# Nanobody variants against CitT

The target is the transcriptional regulatory protein CitT from Halalkalibacterium halodurans.

Target sequence: MTKLYKVLIIEDDFRVAQIQEQMVNDHPYFHVISTCRTGGEALDYLSEKAAALDLILLDVYIPDVKGLELLWAIREKFRDVDIMMVTAAKEVDTVQEALRGGIIDYLLKPVQKEVLHQRLDAYVQKRELFGERRQVSQEELDQLRQVQVRVQVGETPLPKGIDRLTLEKVVNALEEAETQGLTAMEGARLIGASRSTVRRYFEYLIHTKKAKAEVNYGDVGRPERRYFLC

Starting nanobody (VHH), numbered sequentially along the chain: EVQLVESGGGLVQPGGSLTLSCAASGFTFSKGAYAWYRQAPGKKRELVAGITGGGTTYYADSVKGRFTISRDNAKNSVYLQMNSLRAEDTAVYYCARYGPDDWTRDFDYWGQGTLVTVSS

Here is the predicted structure of the unmutated complex.
Amino acid sequence: MTKLYKVLIIEDDFRVAQIQEQMVNDHPYFHVISTCRTGGEALDYLSEKAAALDLILLDVYIPDVKGLELLWAIREKFRDVDIMMVTAAKEVDTVQEALRGGIIDYLLKPVQKEVLHQRLDAYVQKRELFGERRQVSQEELDQLRQVQVRVQVGETPLPKGIDRLTLEKVVNALEEAETQGLTAMEGARLIGASRSTVRRYFEYLIHTKKAKAEVNYGDVGRPERRYFLC
Amino acid sequence: EVQLVESGGGLVQPGGSLTLSCAASGFTFSKGAYAWYRQAPGKKRELVAGITGGGTTYYADSVKGRFTISRDNAKNSVYLQMNSLRAEDTAVYYCARYGPDDWTRDFDYWGQGTLVTVSS
């Protein structure tokens, strides 16, 4: 079972929070567990629940907070939670100060869902590089930098549970199916893997925009989800 | 198309309680965010409480601690429990739905409203 990353949104506007919540929850590996409207609410929530969180989406413009005071308060008390800025604040001094606060990313509103998902994918890969390790080598630290470079040049690192050789087999099977496509059952037979494994690869390809799915209705009975290369 | 029908309004004494219901029909209920707004005579419509698709709640400062918003996805319904009612809570209460695909907020759906009167 894939780890589900737990997200706190800190955003004072209910409507903006709903947009962010939808975008995050549409990602297969992330789920919003709460939203806070003020810095006081956020600090109270973190004092009770920080251990249950992986990631904070933080806006600069929060009614009871001056500048980046909330970022620094979180860093002082809750060092194990990662922070991604999602904000309209674009002043160079603000961005530079936030980067010095050890944030994982800085996204300017409005954020497209595809961009947010790409940054969440990179976050997952960085977290998986550490895994259950107790020590790292210099080569592994250099790999963390290469993850960031690959995202900048448009390459998406493969998440845990997706093997490149199996992915190539799935892509080849979809290519050979052309306009007919494949169900997860048909893919499983072709590749020699379980249906749940093949569905995981198909959904990954949809998430990365390399495949699409359509619902085909038969004459009788249940509709089938069929997968196609884009 | 989403259709929103409010119910549960009426006359209540100060200090009393009232539960408002909003039945949603039509399209998909579970992904939408819902809110209660109110409008007193001569006043602008104001947000009272909101609930996101994920269940996170928001309250206006004037009702925090007295009102509770909830949703029941199985019944396609949103509720507003109003306790410790005051004369200033007198208003027409509207249920609203947001469909959040765009930062511009182009689509709101509203019910016709239900009147709440708090009077001795």

Every structure and outcome here reflects how a prediction model sees the interface, and none is a laboratory measurement.

## CDR3 position 105

The first variant carries p.Arg105Leu. The starting design has no reliable placement on CitT, so no contacts can be assigned to Arg105. Predicted affinity increases, and this variant becomes the baseline, the design that later swaps build on. Leu105 rests against target Arg15 and Val16, with a backbone hydrogen bond to Arg15. Leucine probably suits their nonpolar portions, whereas arginine would bring a positive charge close to another.

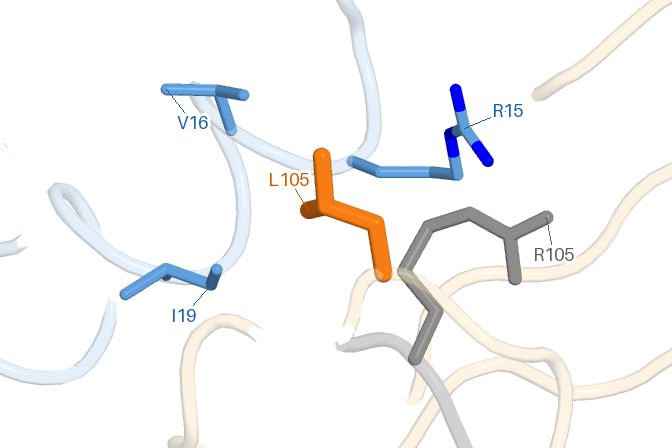
The p.Arg105Leu swap, with the old side chain in gray, the new one in orange, and target Arg15, Val16 and Ile19 in blue. Here and below, any dashes link polar atoms that lie close in one sampled model; the text counts only contacts that most of the models share.

## The loops around target Phe14 and Gln18

In CDR1, p.Ala33Val enlarges a residue that sits against target Phe14 and Gln18. The variant scores far below the baseline. No dependable binding mode remains, which suggests that a branched side chain does not fit where the methyl group does.

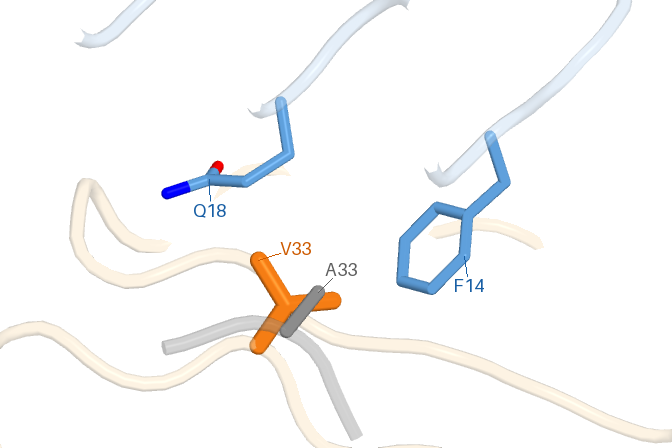
The p.Ala33Val swap beside target Phe14 and Gln18.

The next variant is p.Ala33Thr + p.Ile51Tyr + p.Tyr98Trp. Ala33 contacts target Phe14 and Gln18, Ile51 in CDR2 grazes Phe14, and Tyr98 in CDR3 lies against target Arg15, Gln18 and Ile19. Predicted affinity decreases sharply, and the complex becomes uncertain. Threonine branches like valine and may crowd the same spot, although either larger aromatic could also be responsible.

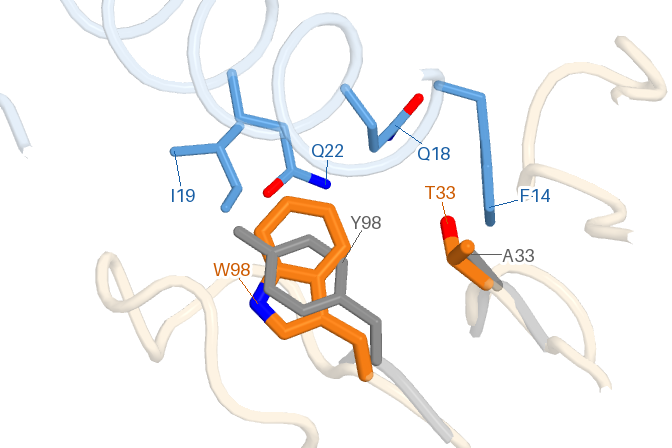
The p.Tyr98Trp and p.Ala33Thr swaps near target Phe14, Gln18, Ile19 and Gln22, with the old binder overlaid on the new pose.

Within CDR3, p.Tyr98Gln + p.Asp102Val replaces the ring covering target Arg15, Gln18 and Ile19, along with an aspartate that just reaches Ile19. The pair is predicted to impair binding severely, leaving no convincing placement. Losing the ring's broad packing surface is a plausible cause, but its effect cannot be separated from that of removing the aspartate.

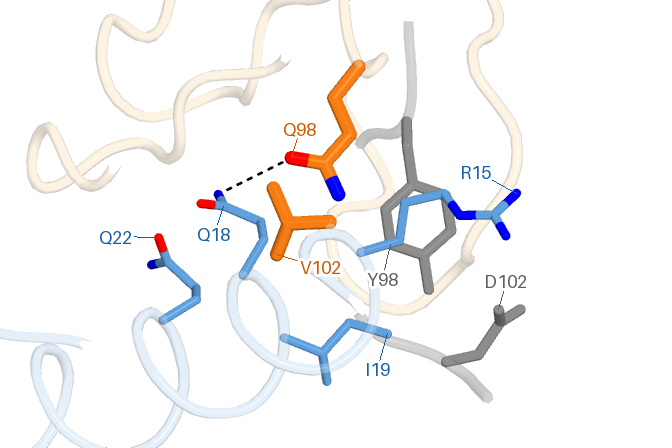
The p.Tyr98Gln + p.Asp102Val swaps with target Arg15, Gln18, Ile19 and Gln22.

With p.Ala33Gly, the binder gives up the methyl group facing target Phe14 and Gln18. This is predicted to diminish binding greatly, and the model cannot settle on a complex. Glycine may leave a gap or loosen the loop. Together with the valine result, this points to a close fit around alanine.

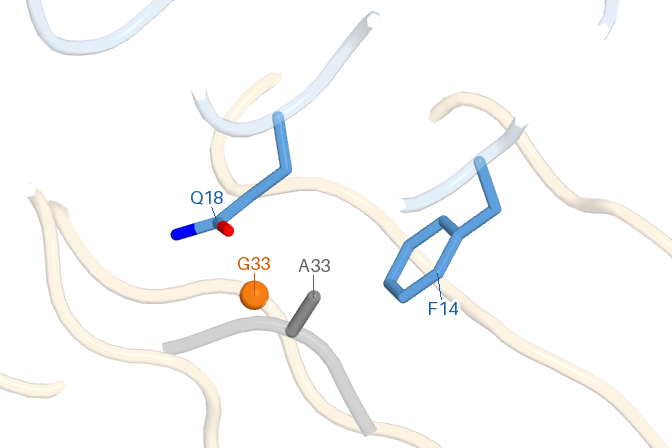
The p.Ala33Gly swap next to target Phe14 and Gln18.

All three loops change in p.Tyr34Leu + p.Gly53Ser + p.Tyr98Phe. Tyr34 has only a marginal contact with target Phe14, Gly53 makes a backbone hydrogen bond to target Gln18, and Tyr98 covers target Arg15, Gln18 and Ile19. The variant scores above the baseline and replaces it.

Leu34 stays peripheral, and Phe98 keeps the packing partners of tyrosine, so those contacts do not seem to need the hydroxyl. Ser53 retains the backbone bond and adds side-chain hydrogen bonding to Gln18, while binder Thr52 now leans on target Glu21. The tighter CDR2 contact may explain the gain, though no swap is tested alone.

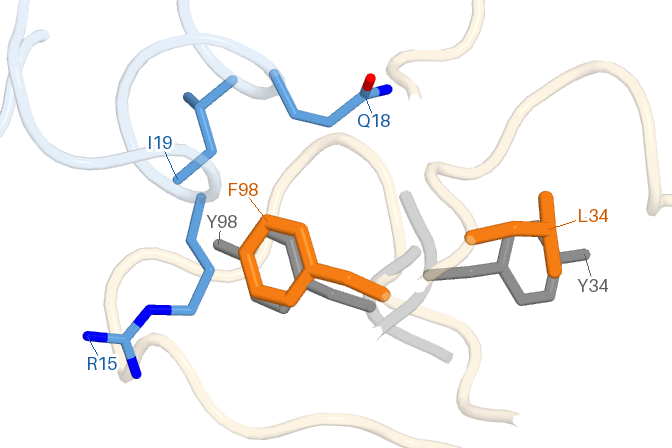
The p.Tyr98Phe and p.Tyr34Leu swaps, shown with target Arg15, Gln18 and Ile19.

## The CDR3 tip near target Gln22

The variant p.Pro100His + p.Asp101Val alters a proline resting on target Gln22 and an aspartate with no consistent partner. Predicted affinity decreases steeply.

The complex is still well defined. His100 packs against Gln22 and forms a backbone hydrogen bond to it, and Val101 brushes target Ile19 and Gln22. Binder Lys31, Trp103 and Leu105 gain contacts with target Gln22, Met23 and Ile19, respectively. However, target Glu21 loses its packing with binder Thr52 and its hydrogen bond to binder Thr56. Removing the rigid proline may shift the binder at the expense of CDR2, although the valine could contribute.

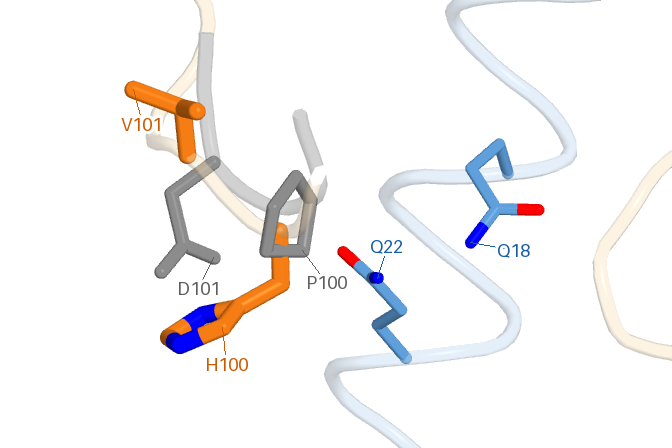
The p.Pro100His + p.Asp101Val swaps near target Gln18 and Gln22.

## CDR2 and CDR1 position 34

In p.Leu34Tyr + p.Ser53Gly + p.Tyr58His, two positions return to their starting residues and a CDR2 ring shrinks. Leu34 skims target Phe14, Ser53 hydrogen-bonds to target Gln18, and Tyr58 lies against target Phe14 and Arg37. The combination scores far below the baseline and yields no trustworthy pose. Tyr34 and Gly53 both occur in an earlier baseline that docks, so suspicion falls on weaker packing by His58, perhaps compounded by losing the serine hydroxyl.

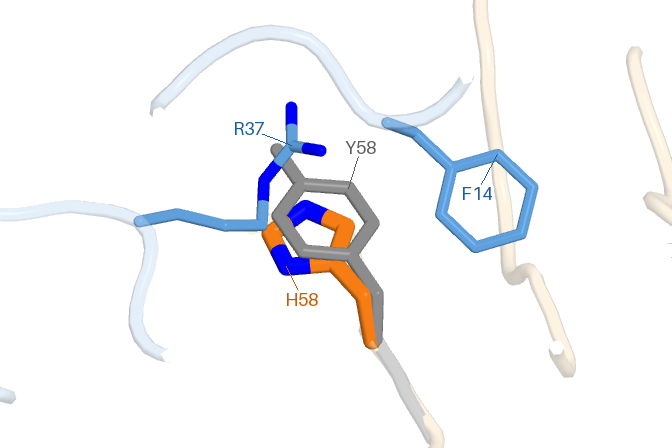
The p.Tyr58His swap beside target Phe14 and Arg37, with the old binder superposed on the new pose.

Next comes p.Leu34Phe + p.Thr52Ile. Leu34 is at the edge of target Phe14, while Thr52 contacts target Phe14, Gln18 and Glu21 and hydrogen-bonds to the glutamate. Predicted affinity is essentially unchanged, and neither swap is kept.

Phe34 remains marginal, and Ile52 preserves the packing. Target Glu21 loses its hydrogen bonds to binder positions 52 and 56 but bonds to Ser53 instead. Target Arg37 gains a backbone hydrogen bond with binder Tyr59 and a salt bridge with binder Asp61. These gains and losses appear to cancel.

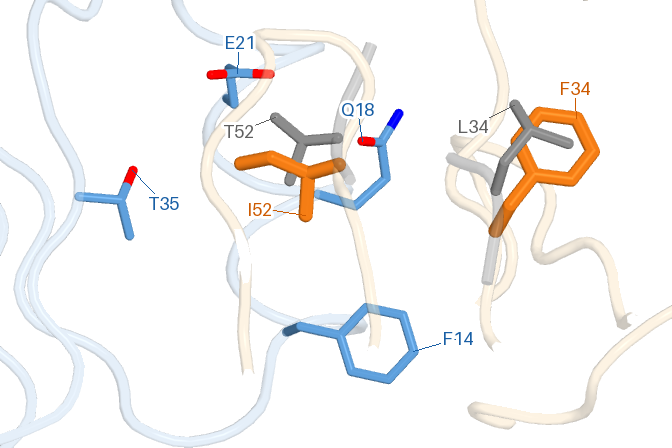
The p.Leu34Phe + p.Thr52Ile swaps with target Phe14, Gln18, Glu21 and Thr35.

The pair p.Leu34Tyr + p.Ser53Leu again changes the leucine bordering target Phe14, along with the serine bonded to target Gln18. It is predicted to impair binding heavily, and the binder's position becomes unclear. A leucine side chain cannot hydrogen-bond and may be too bulky for this polar spot. A cost from Tyr34 is also possible, since both variants that restore it fare poorly.

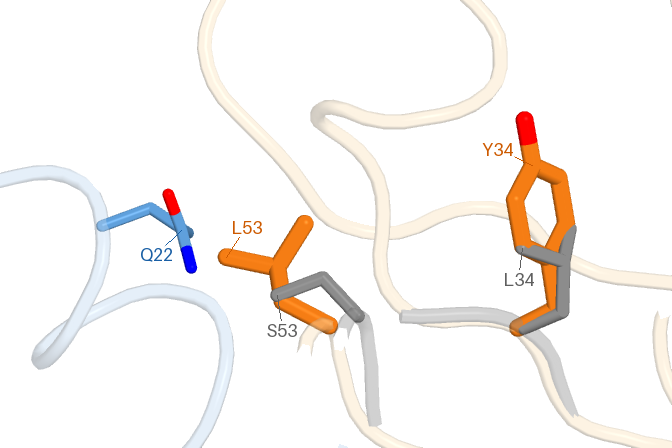
The p.Leu34Tyr + p.Ser53Leu swaps and target Gln22, with the old binder laid over the new pose.

## CDR1 and CDR3 along the target helix

Tyrosines enter both loops in p.Gly32Tyr + p.Asp101Tyr. Gly32 only grazes target Gln18, and Asp101 has no lasting contact with CitT. The swaps are predicted to boost binding, and both join the baseline.

Tyr32 still makes little contact, but Tyr101 lies against target Gln22, Met23 and Lys113 and hydrogen-bonds to target Asp26. Binder Lys64 also no longer sits near the like-charged target Arg37. Tyr101 is the likelier contributor, as its ring and hydroxyl suit a mixed nonpolar and polar patch that the shorter aspartate and valine scarcely reach. No variant isolates it, however.

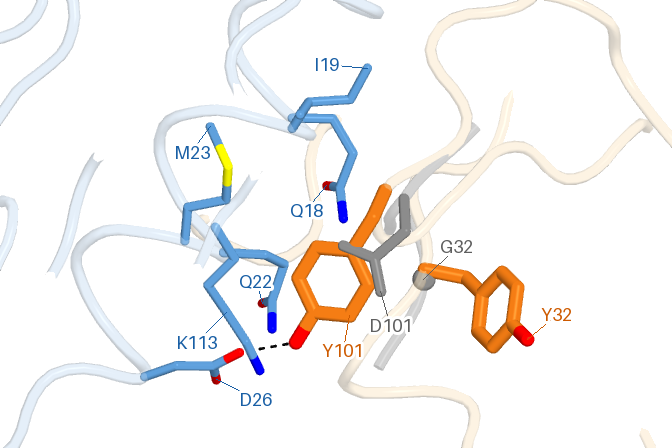
The p.Gly32Tyr + p.Asp101Tyr swaps among target Gln18, Ile19, Gln22, Met23, Asp26 and Lys113.

## The rim of the Phe14 site

The variant p.Gly50Leu + p.Leu105Gln changes a CDR2 glycine that lightly contacts target Phe14 and the leucine on target Arg15 and Val16. Predicted affinity decreases greatly, with no reliable complex remaining. Leu50 may crowd Phe14, and glutamine at 105, like the original arginine, may be too polar. Either could account for the drop.

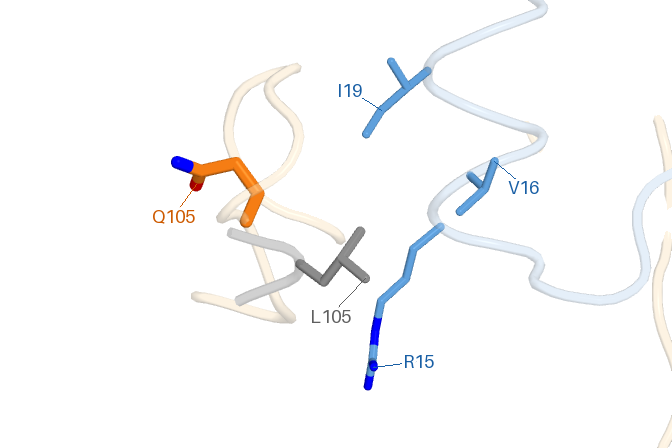
The p.Leu105Gln swap beside target Arg15, Val16 and Ile19.

Another variant combines p.Lys31Gln + p.Ile51Tyr + p.Asp102Ile. Lys31 has a backbone hydrogen bond to target Gln18, while Ile51 and Asp102 just reach target Phe14 and Ile19, respectively. It scores far below the baseline.

The new residues keep those same contacts. Binder Thr52 loses its packing against Phe14, while binder Thr56 gains a hydrogen bond to target Thr35 and binder Tyr58 meets target Ala17. These modest shifts do not explain so large a loss.

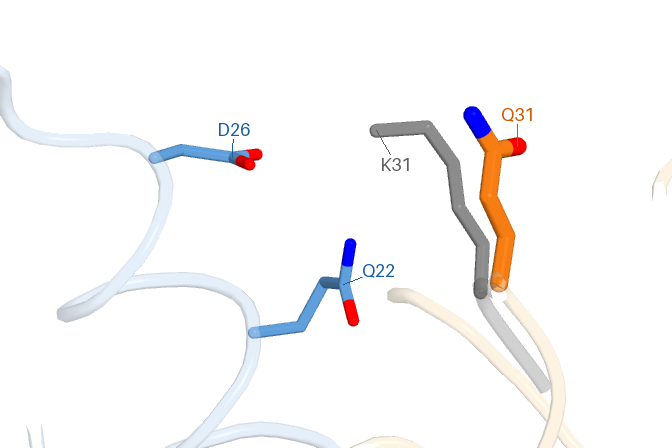
The p.Lys31Gln swap with target Gln22 and Asp26.

In p.Tyr32Asn + p.Ala33Tyr + p.Thr56His, the outgoing Tyr32 brushes target Gln18, Ala33 fits against target Phe14 and Gln18, and Thr56 hydrogen-bonds to target Glu21 while resting on target Thr35. The set is predicted to diminish binding drastically, and no clear pose emerges. Tyrosine probably overfills a site that does not accept even valine, though the other swaps may add to the cost.

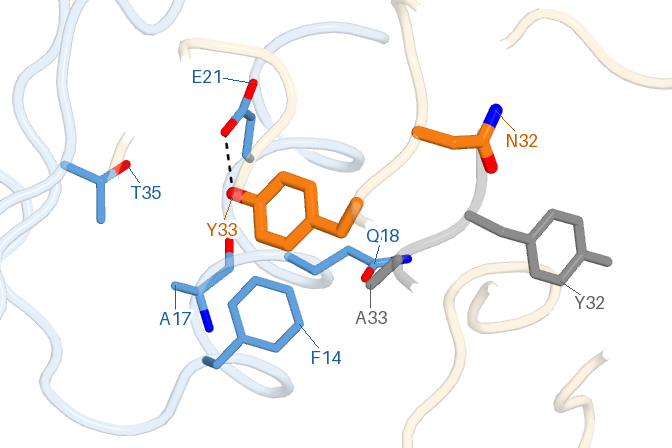
The p.Ala33Tyr and p.Tyr32Asn swaps near target Phe14, Ala17, Gln18, Glu21 and Thr35.

## The whole interface

The best design is p.Gly32Tyr + p.Tyr34Leu + p.Gly53Ser + p.Tyr98Phe + p.Asp101Tyr + p.Arg105Leu. It scores far above the start, and its interface is predicted with moderate confidence.

Final sequence: EVQLVESGGGLVQPGGSLTLSCAASGFTFSKYALAWYRQAPGKKRELVAGITSGGTTYYADSVKGRFTISRDNAKNSVYLQMNSLRAEDTAVYYCARFGPYDWTLDFDYWGQGTLVTVSS

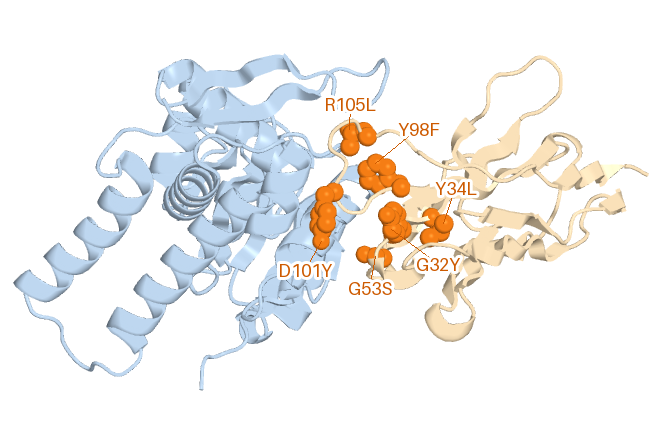
The final complex, with CitT in pale blue, the binder in pale orange, and side chains that differ from the start as orange spheres.

The predictions favor a binder that fits closely along the CitT helix running from Phe14 to Asp26. Binder Ala33, Ala35, framework Leu47, Thr52, Tyr58 and Phe107 surround target Phe14. Single swaps give the clearest preferences: alanine at 33 over glycine or valine, and leucine over arginine at 105, facing target Arg15 and Val16.

More tentatively, the predictions favor phenylalanine at 98, a small hydrogen-bonding serine at 53 for target Gln18, tyrosine at 58 against target Phe14 and Arg37, and tyrosine at 101 reaching target Met23 and Asp26. Position 52 accepts threonine or, alongside Phe34, isoleucine. Binder Trp103, never varied, spans target Val16, Ile19 and Lys109 to Val111.

Predicted binding is best preserved by avoiding a size change at 33 or a long polar side chain at 105. Bulk at 50, 51 or 53, glutamine or tryptophan at 98, and replacement of Pro100 or Asp102 also accompany large predicted losses, but only in combinations, so their individual costs remain uncertain.